# Fitting a Minibinder to FliW

Let's begin with a phenylalanine. It sits in a loop toward the C-terminal end of our target, between a leucine and a proline, where it offers a broad, oily ring to an approaching helix. The target is the flagellar assembly factor FliW from an unclassified Dehalobacter, and our binder is a helical protein of 76 residues. Every structure and outcome you'll hear about is a computer prediction, with no laboratory measurement behind it.

Here is the target: MDGKGIESVIFFPDGIPGFEELKEFSLNIEEDTFLARMDAVANREIAFFLIRSQLFFPEYLPQVDLSPRETEILDIAVTDNVDVWNIITVHANDLAQSTVNLRAPLILNARTHKGVQLILSDEIHSSRQPLFPTQQDSIGTKNDQEGAVD

And here is the starting binder: SLERWVREFAAALRLYYRFGGSLDLPVLIGLLMVRRENLTREEFERIAREQFESVTRELGVPPDAGREEFLRRFRQ

Co-folded model of the target and the binder:
């Protein structure tokens, strides 16, 4: 452990979908940044790059509605604020195709060192959101000139 | 802001040097920085060299470790 990064072990009592048997993850946060790395303690080859998606999508405001089970897992006190992290999928041979899972954020309680992956119920958040949106993705229908051809 | 993106790029470099392996994250963050801040190639490469030097000095590794491979890959 060096003095520049923050390492903690986060316990996921229900694991992560697809990795339900892996309960403990080493979370390595770079201070004052939006980036982290998380790898399974039992198998360090299982690793995730995490971002706070507001770096890329400032309007990302997921409605974090925790079930009773998820609230119990996180061991939330009244004054707790939870951390939200999103998993990046990196496409090594075409990084422009890399995506972030906005649909299923990791919800962490930094005080209790508990985590859960929450699958959001709404349909507006993509599980494979491109990190490099096209002009069409970022523009939408605004007050462009009438009669313009696509 | 550019200052924010430079911090994120430096963080990606620190993760690369601490955990080894792929330059994928630094290259990804670099591409995003160029796009979001409308940097020219020359502007970005100057920043990248400065951050590689700063990070490698902080971590006690050779100043050019990884840098030339990064620039080669990024220029593609």
């Amino acid at each position: 452990m060096d003095g520049k990064g923050i390492e903690s072990v986060i316990f996921f009592p229900d694991g992560i979908p697809g990795f339900e048997e892996l309960k403990e993850f080493s979370l390595n946060i770079e201070e004052d940044t939006f980036l982290a790395r998380m790898d399974a303690v039992a198998n360090r080859e299982i690793a995730f790059f995490l971002i706070r998606s507001q770096l890329f999508f400032p309007e990302y405001l997921p409605q974090v509605d925790l079930s009773p089970r998820e609230t119990e897992i996180l061991d939330i006190a009244v004054t707790d604020n939870v951390d939200v992290w999103n998993i990046i999928t990196v496409h090594a041979n075409d990084l422009a195709q890399s995506t972030v899972n906005l649909r299923a954020p990791l919800i962490l309680n930094a005080r209790t060192h508990k985590g859960v992956q929450l699958i959001l119920s709404d349909e507006i958040h993509s599980s494979r959101q491109p990190l490099f949106p096209t002009q069409q993705d970022s523009i939408g229908t605004k007050n462009d000139q009438e009669g313009a051809v696509d | 802001s550019l200052e924010r993106w430079v911090r994120e790029f430096a963080a990606a470099l620190r993760l690369y040097y601490r955990f080894g392996g792929s330059l994928d994250l630094p290259v990804l963050i670099g591409l995003l920085m160029v796009r979001r801040e409308n940097l020219t190639r020359e502007e970005f490469e100057r920043i990248a060299r400065e951050q590689f030097e700063s990070v490698t000095r902080e971590l006690g590794v050779p100043p050019d470790a990884g840098r030339e491979e990064f620039l080669r890959r990024f220029r593609q």

That ring is the target's Phe132. The binder's second helix lies against it and against the target's Phe56, Leu95 and Leu131. The first helix runs along the target's stretch from Glu30 to Arg37, where charged and nonpolar side chains mix. Each candidate is built on the best design so far and compared with it.

## The two contact helices

We start with E8S+L15M, whose likely effect is that binding gets stronger. The binder's Leu15 touches only the target's Glu30, whereas Met15 reaches the target's Leu35, Ala36, Arg37 and Phe49. A flexible, unbranched side chain plausibly fits this strand surface better. The binder's Ser8 gives up some of the glutamate's packing but keeps its hydrogen bond to the backbone of the target's Phe34. We can't divide the credit, and both changes go forward.

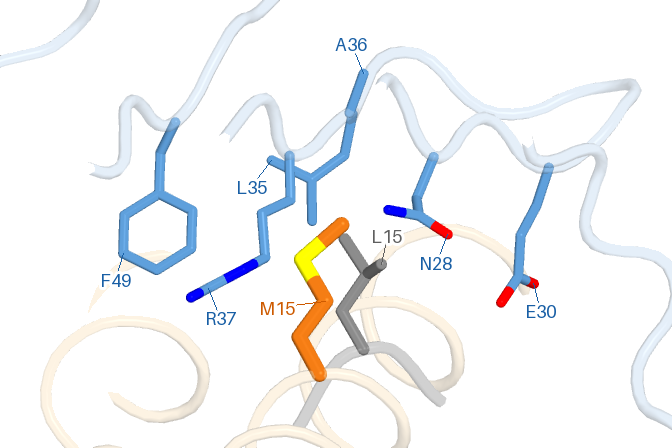
L15M near the target's Glu30, Leu35, Arg37 and Phe49, with the old side chain gray, the new one orange and target residues blue, as in all the close-ups. Each close-up shows one of several predicted models, with close polar atoms joined by dashes; the text goes by what most predictions agree on, which may be fewer bonds.

In the L32A+R36L variant, the binder's predicted hold on the target is about the same. The binder's Ala32 still meets the target's Phe56 and Phe132 but no longer reaches Leu131. The binder's Leu36 cannot make the arginine's hydrogen bond to the backbone of Phe56, though it rests against both rings. Perhaps the new packing offsets the losses. We keep neither change.

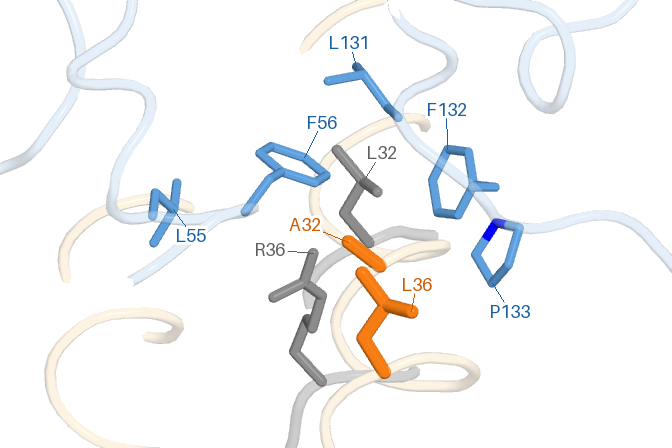
L32A+R36L beside the target's Phe56, Leu131 and Phe132.

In simulations of the complex, R7D+L25Y binds far less favorably than the best design so far. The binder's Arg7 lies against the target's Asp32, and its replacement only grazes that residue while bringing a like charge toward it. The binder's Tyr25 keeps the target's Phe49 but trades Leu35 for Val90, carrying a hydroxyl into nonpolar surroundings. Either change could be costly, and both are dropped.

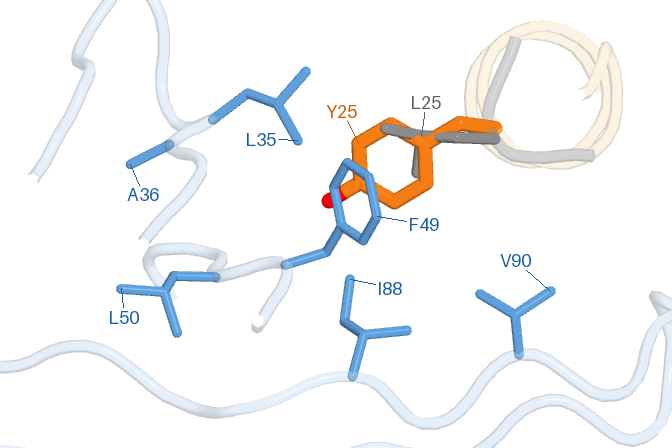
L25Y among the target's Leu35, Phe49, Ile88 and Val90.

It seems from the modelling that R14N+D24Y binds much less strongly. The binder's Arg14 forms a salt bridge with the target's Glu30, while the short, neutral Asn14 offers only a hydrogen bond. The binder's Asp24 touches the target's Ala92 and Leu95, and the larger Tyr24 keeps only Ala92. The lost charge pair is a reasonable suspect, though the ring may also fit poorly. We leave both behind.

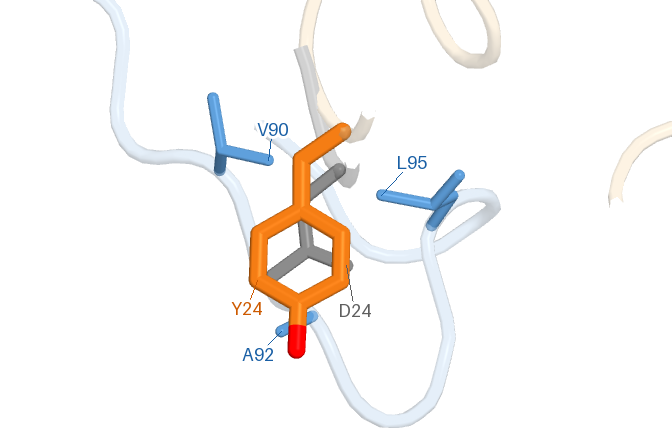
D24Y next to the target's Val90, Ala92 and Leu95.

## The nonpolar face under the second helix

Carrying L25F+R36K, the binder is predicted to bind more weakly. Its Phe25 meets the same target residues as the leucine, Leu35 and Phe49. Its Lys36, however, loses the arginine's hydrogen bond to the backbone of the target's Phe56 and hardly reaches that residue. Lysine preserves the charge, but lacks arginine's broad, flat tip with its several hydrogen bond donors. This pair is not kept.

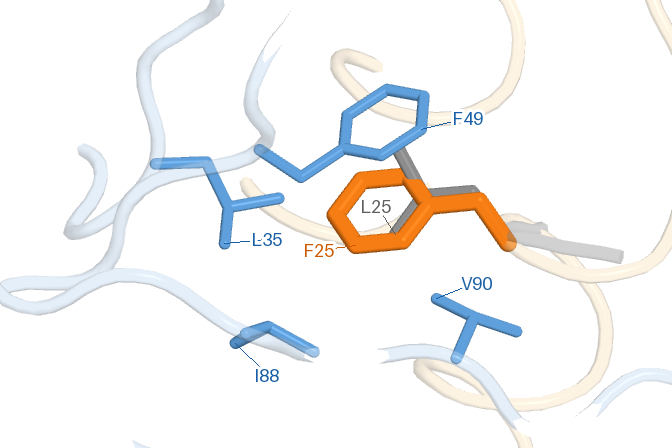
L25F facing the target's Leu35, Phe49, Ile88 and Val90.

When you put L25F+R35N into the binder, computed affinity holds about level, so the best design so far stays. The binder's Phe25 again meets the target's Leu35 and Phe49. Its Asn35 keeps the arginine's contact with the target's Phe132 and adds Pro133. Comparing these two candidates suggests that phenylalanine is tolerable and that R36K caused the previous loss, although R35N could be masking a cost here.

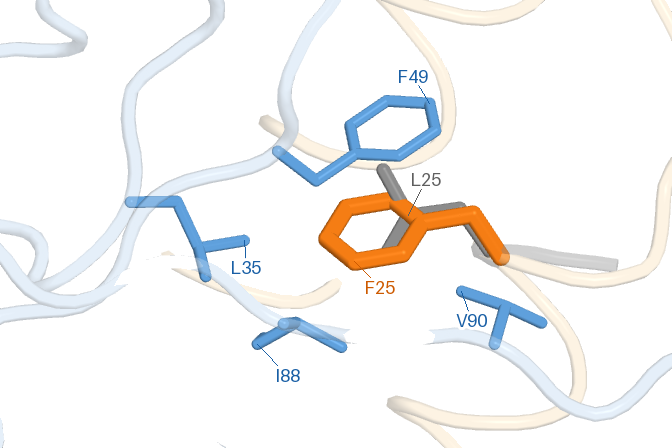
L25F in this candidate, with the target's Leu35, Phe49, Ile88 and Val90.

The likely effect of L31K+R35A is that binding gets stronger. The binder's Leu31 touches the target's Leu95 and Phe132, and Lys31 retains only Phe132, presumably through its hydrocarbon stem. The binder's Ala35 just brushes the ring that the arginine lay against. These thinner contacts don't explain the gain. One clue is that the binder's Arg36 acquires a hydrogen bond to the backbone of the target's Leu131, so the helix may settle differently. Both changes go forward.

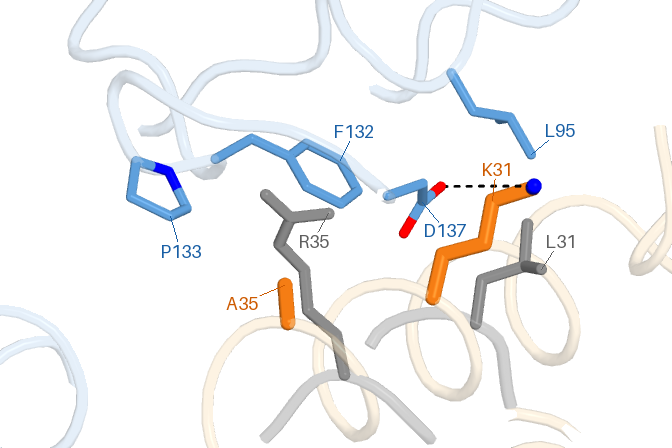
L31K+R35A near the target's Leu95, Phe132, Pro133 and Asp137.

## Across the strands and loops

In the M15E+L32W variant, the modelled hold on the target is far weaker. The binder's Glu15 makes a salt bridge with the target's Arg37, but sacrifices the methionine's packing across the strands. The binder's Trp32 adds the target's Phe56, Phe57 and Pro133 to the leucine's Leu131 and Phe132, along with a backbone hydrogen bond. Meanwhile the binder's Leu28 slips off the target's Val90 and Ser98, so the big ring may be displacing its helix. New contacts can cost you old ones, and we keep neither change.

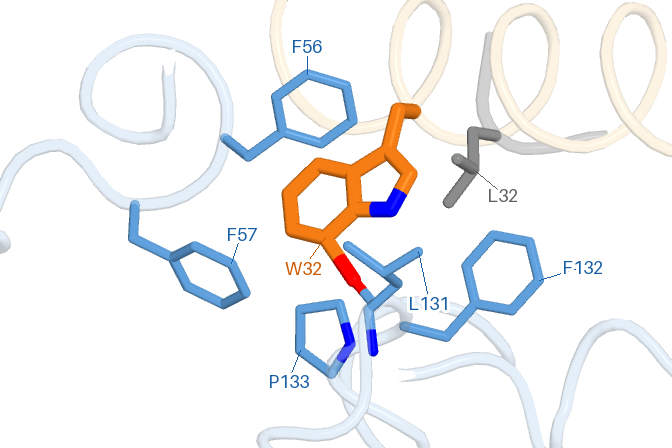
L32W among the target's Phe56, Phe57, Leu131, Phe132 and Pro133.

In simulations, R4K+A12V binds far less favorably and is discarded. The binder's Arg4 pairs with the target's Asp32 and lies across Thr33, Phe34 and Leu55, while the binder's Ala12 sits just within reach of the target's Leu35. The variant has no reliable placement on the target, so we can't read its new contacts. Valine may crowd a tight spot, or lysine may replace arginine poorly.

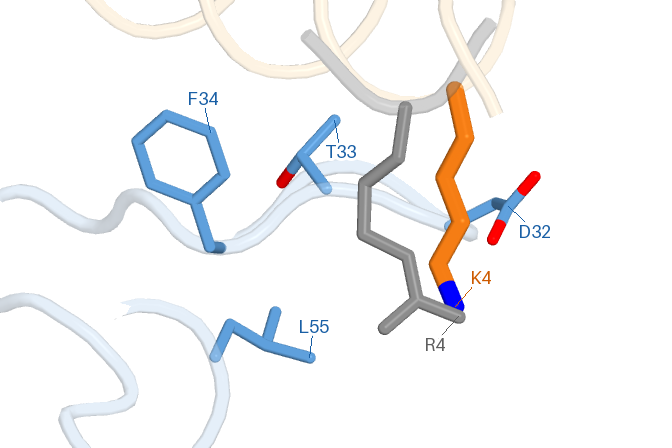
R4K laid onto the earlier design's pose, beside the target's Asp32, Thr33, Phe34 and Leu55.

It seems that R4K+A12L also binds much less strongly in the model, and it too is discarded. Again the position of the binder is uncertain. Leucine suits a helix better than valine does, so helix preference alone is an unlikely explanation. But both candidates enlarge the binder's Ala12 and both carry Lys4, so we cannot separate crowding from the effect of lysine.

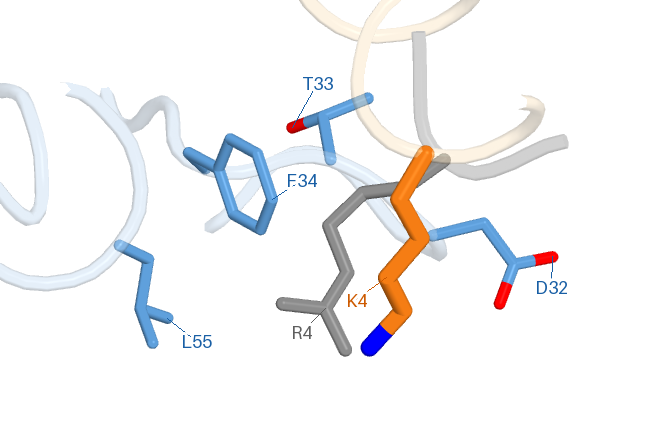
R4K with the target's Asp32, Thr33, Phe34 and Leu55.

Carrying F19K+L32I, the binder is heavily impaired in predicted binding. Its Phe19 rests on the target's Arg37, and Lys19 keeps that contact while bringing positive charge beside it and near the target's Arg44. The binder's Ile32 holds on to the target's Phe132 but swaps Leu131 for Phe56. Repulsion is a plausible cause, and isoleucine's branching close to the backbone may add a problem of shape. Neither change stays.

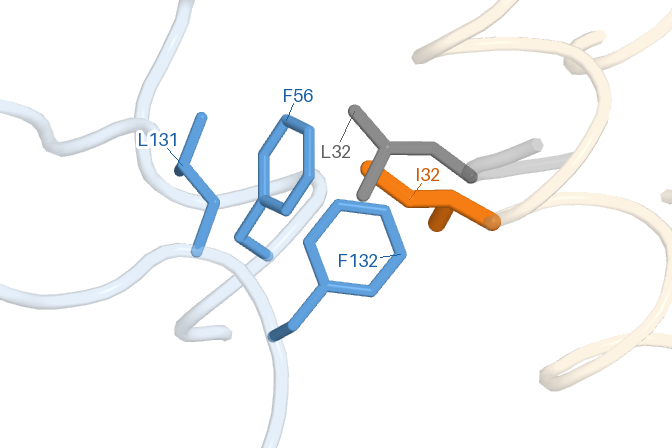
L32I against the target's Phe56, Leu131 and Phe132.

When you put in L25Y+L32Y, computed affinity falls sharply, and we drop the pair. The binder's Leu25 normally meets the target's Leu35 and Phe49, and its Leu32 meets Leu131 and Phe132. With tyrosines there, no dependable arrangement of the complex emerges. My inference is that these nonpolar patches struggle to accommodate bulky rings with polar tips.

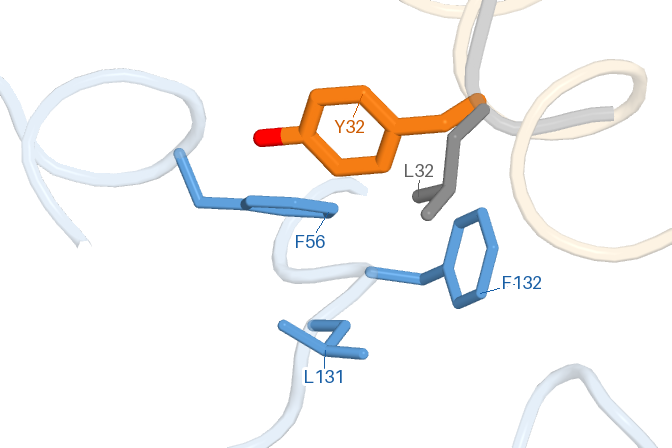
L32Y near the target's Phe56, Leu131 and Phe132.

## The first helix and the surrounding scaffold

The likely effect of R4I+M33V is that binding gets stronger. The binder's Ile4 gives up the salt bridge to the target's Asp32, yet still touches that residue, Thr33, Phe34 and Leu55. The binder's Trp5 also regains contact with Leu55. This corner may value nonpolar fit more than charge, which would also fit the lysine results. Neither methionine nor valine at binder position 33 touches the target steadily, but an effect through the fold remains possible. Both changes go forward.

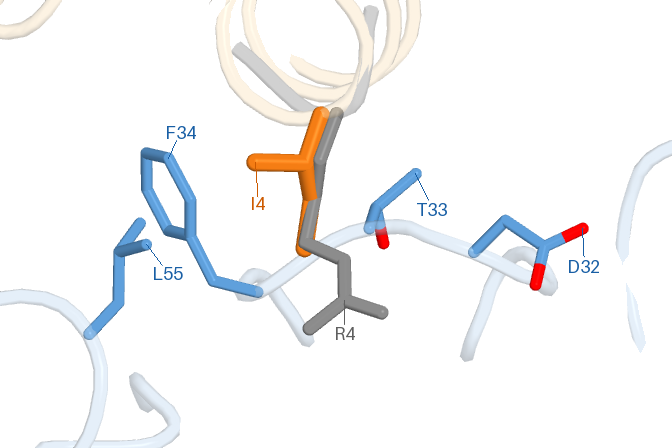
R4I beside the target's Asp32, Thr33, Phe34 and Leu55.

In the M15D+F19S variant, the predicted hold is far weaker. The binder's Asp15 forms a salt bridge with the target's Arg37 in place of the methionine's broad packing, and its Ser19 loses the phenylalanine's steady contact with that arginine. As with glutamate at position 15, a charge pair apparently fails to repay lost packing, though neither acid is tested alone. We discard both changes.

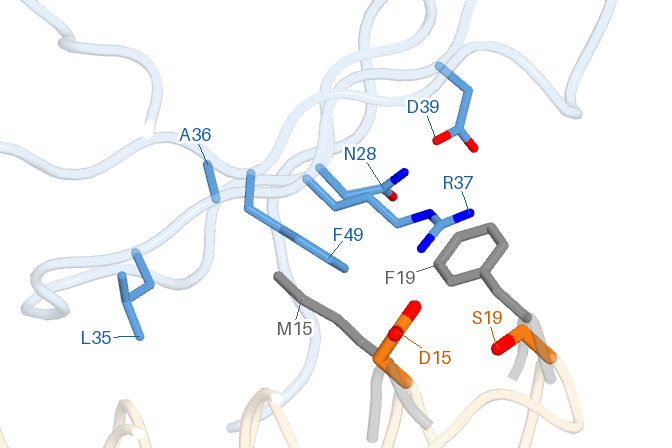
M15D+F19S over the target's Leu35, Ala36, Arg37 and Phe49.

In simulations, E53A+G60D binds about as favorably as the best design so far. Binder position 53 is in the third helix and position 60 is in a loop, and neither makes lasting contact with the target before or after. That distance from the interface probably explains the result, and the changes are not adopted.

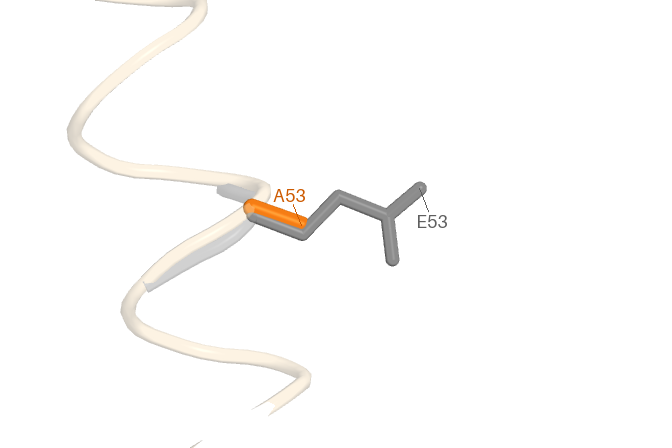
E53A, with no target residue close enough to be drawn.

It seems that R7Y+F19M binds much less strongly in the prediction, so it is set aside. The binder's Tyr7 still touches the target's Asp32 but loses the arginine's salt bridge. With the binder's Arg4 already gone, that bridge may matter more. The binder's Met19 still meets the target's Arg37, but without an aromatic face to offer its positive charge. The binder's Leu28 also loses the target's Val90 and Leu95, hinting at a wider shift.

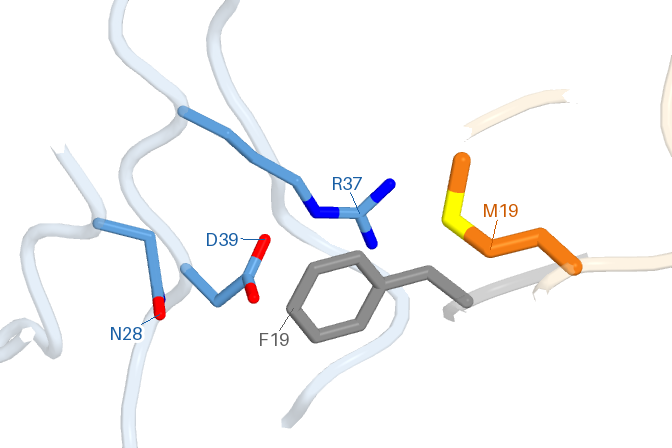
F19M near the target's Asn28, Arg37 and Asp39.

## What this surface asks of a binder

The best design overall carries R4I+E8S+L15M+L31K+M33V+R35A. It is predicted to bind far better than the starting design, with a confidently modelled interface.

Here is its sequence: SLEIWVRSFAAALRMYYRFGGSLDLPVLIGKLVVARENLTREEFERIAREQFESVTRELGVPPDAGREEFLRRFRQ

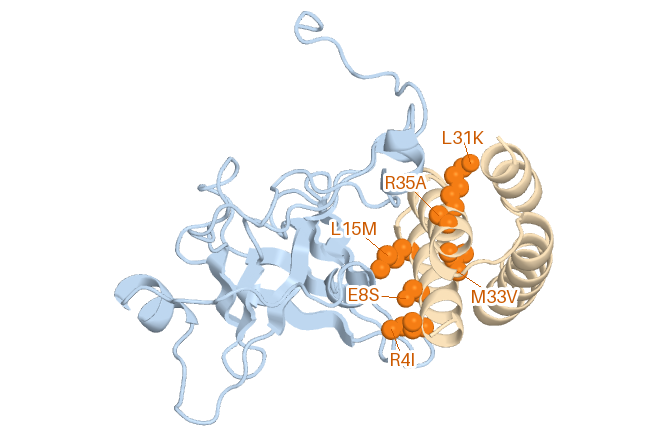
The whole final complex, with the target pale blue, the binder pale orange and side chains that differ from the start as orange spheres.

Because the changes come in pairs, take these preferences as inferences. On the binder's first helix, the predictions favor nonpolar Ile4 and Trp5 against the target's Phe34 and Leu55, a small hydrogen-bonding Ser8, and a flexible Met15 across the target's strands. They favor keeping the binder's Arg7 and Arg14 opposite the target's Asp32 and Glu30, and its aromatic Phe19 against the target's Arg37.

On the second helix, they favor moderate nonpolar side chains, with the binder's Leu25, Leu28 and Leu32 covering the surface from the target's Phe49 to Phe132. The binder's Lys31 and small Ala35 suit the edge of that patch, and its Arg36 reaches the target's backbone.

The predictions argue against acids at binder position 15, lysine at 4, 19 or 36, extra bulk at 12, tyrosine at 25, and large rings or isoleucine at 32. Above all, they favor side chains that fit the nonpolar surface without disturbing their neighbors, with charges placed around its rim.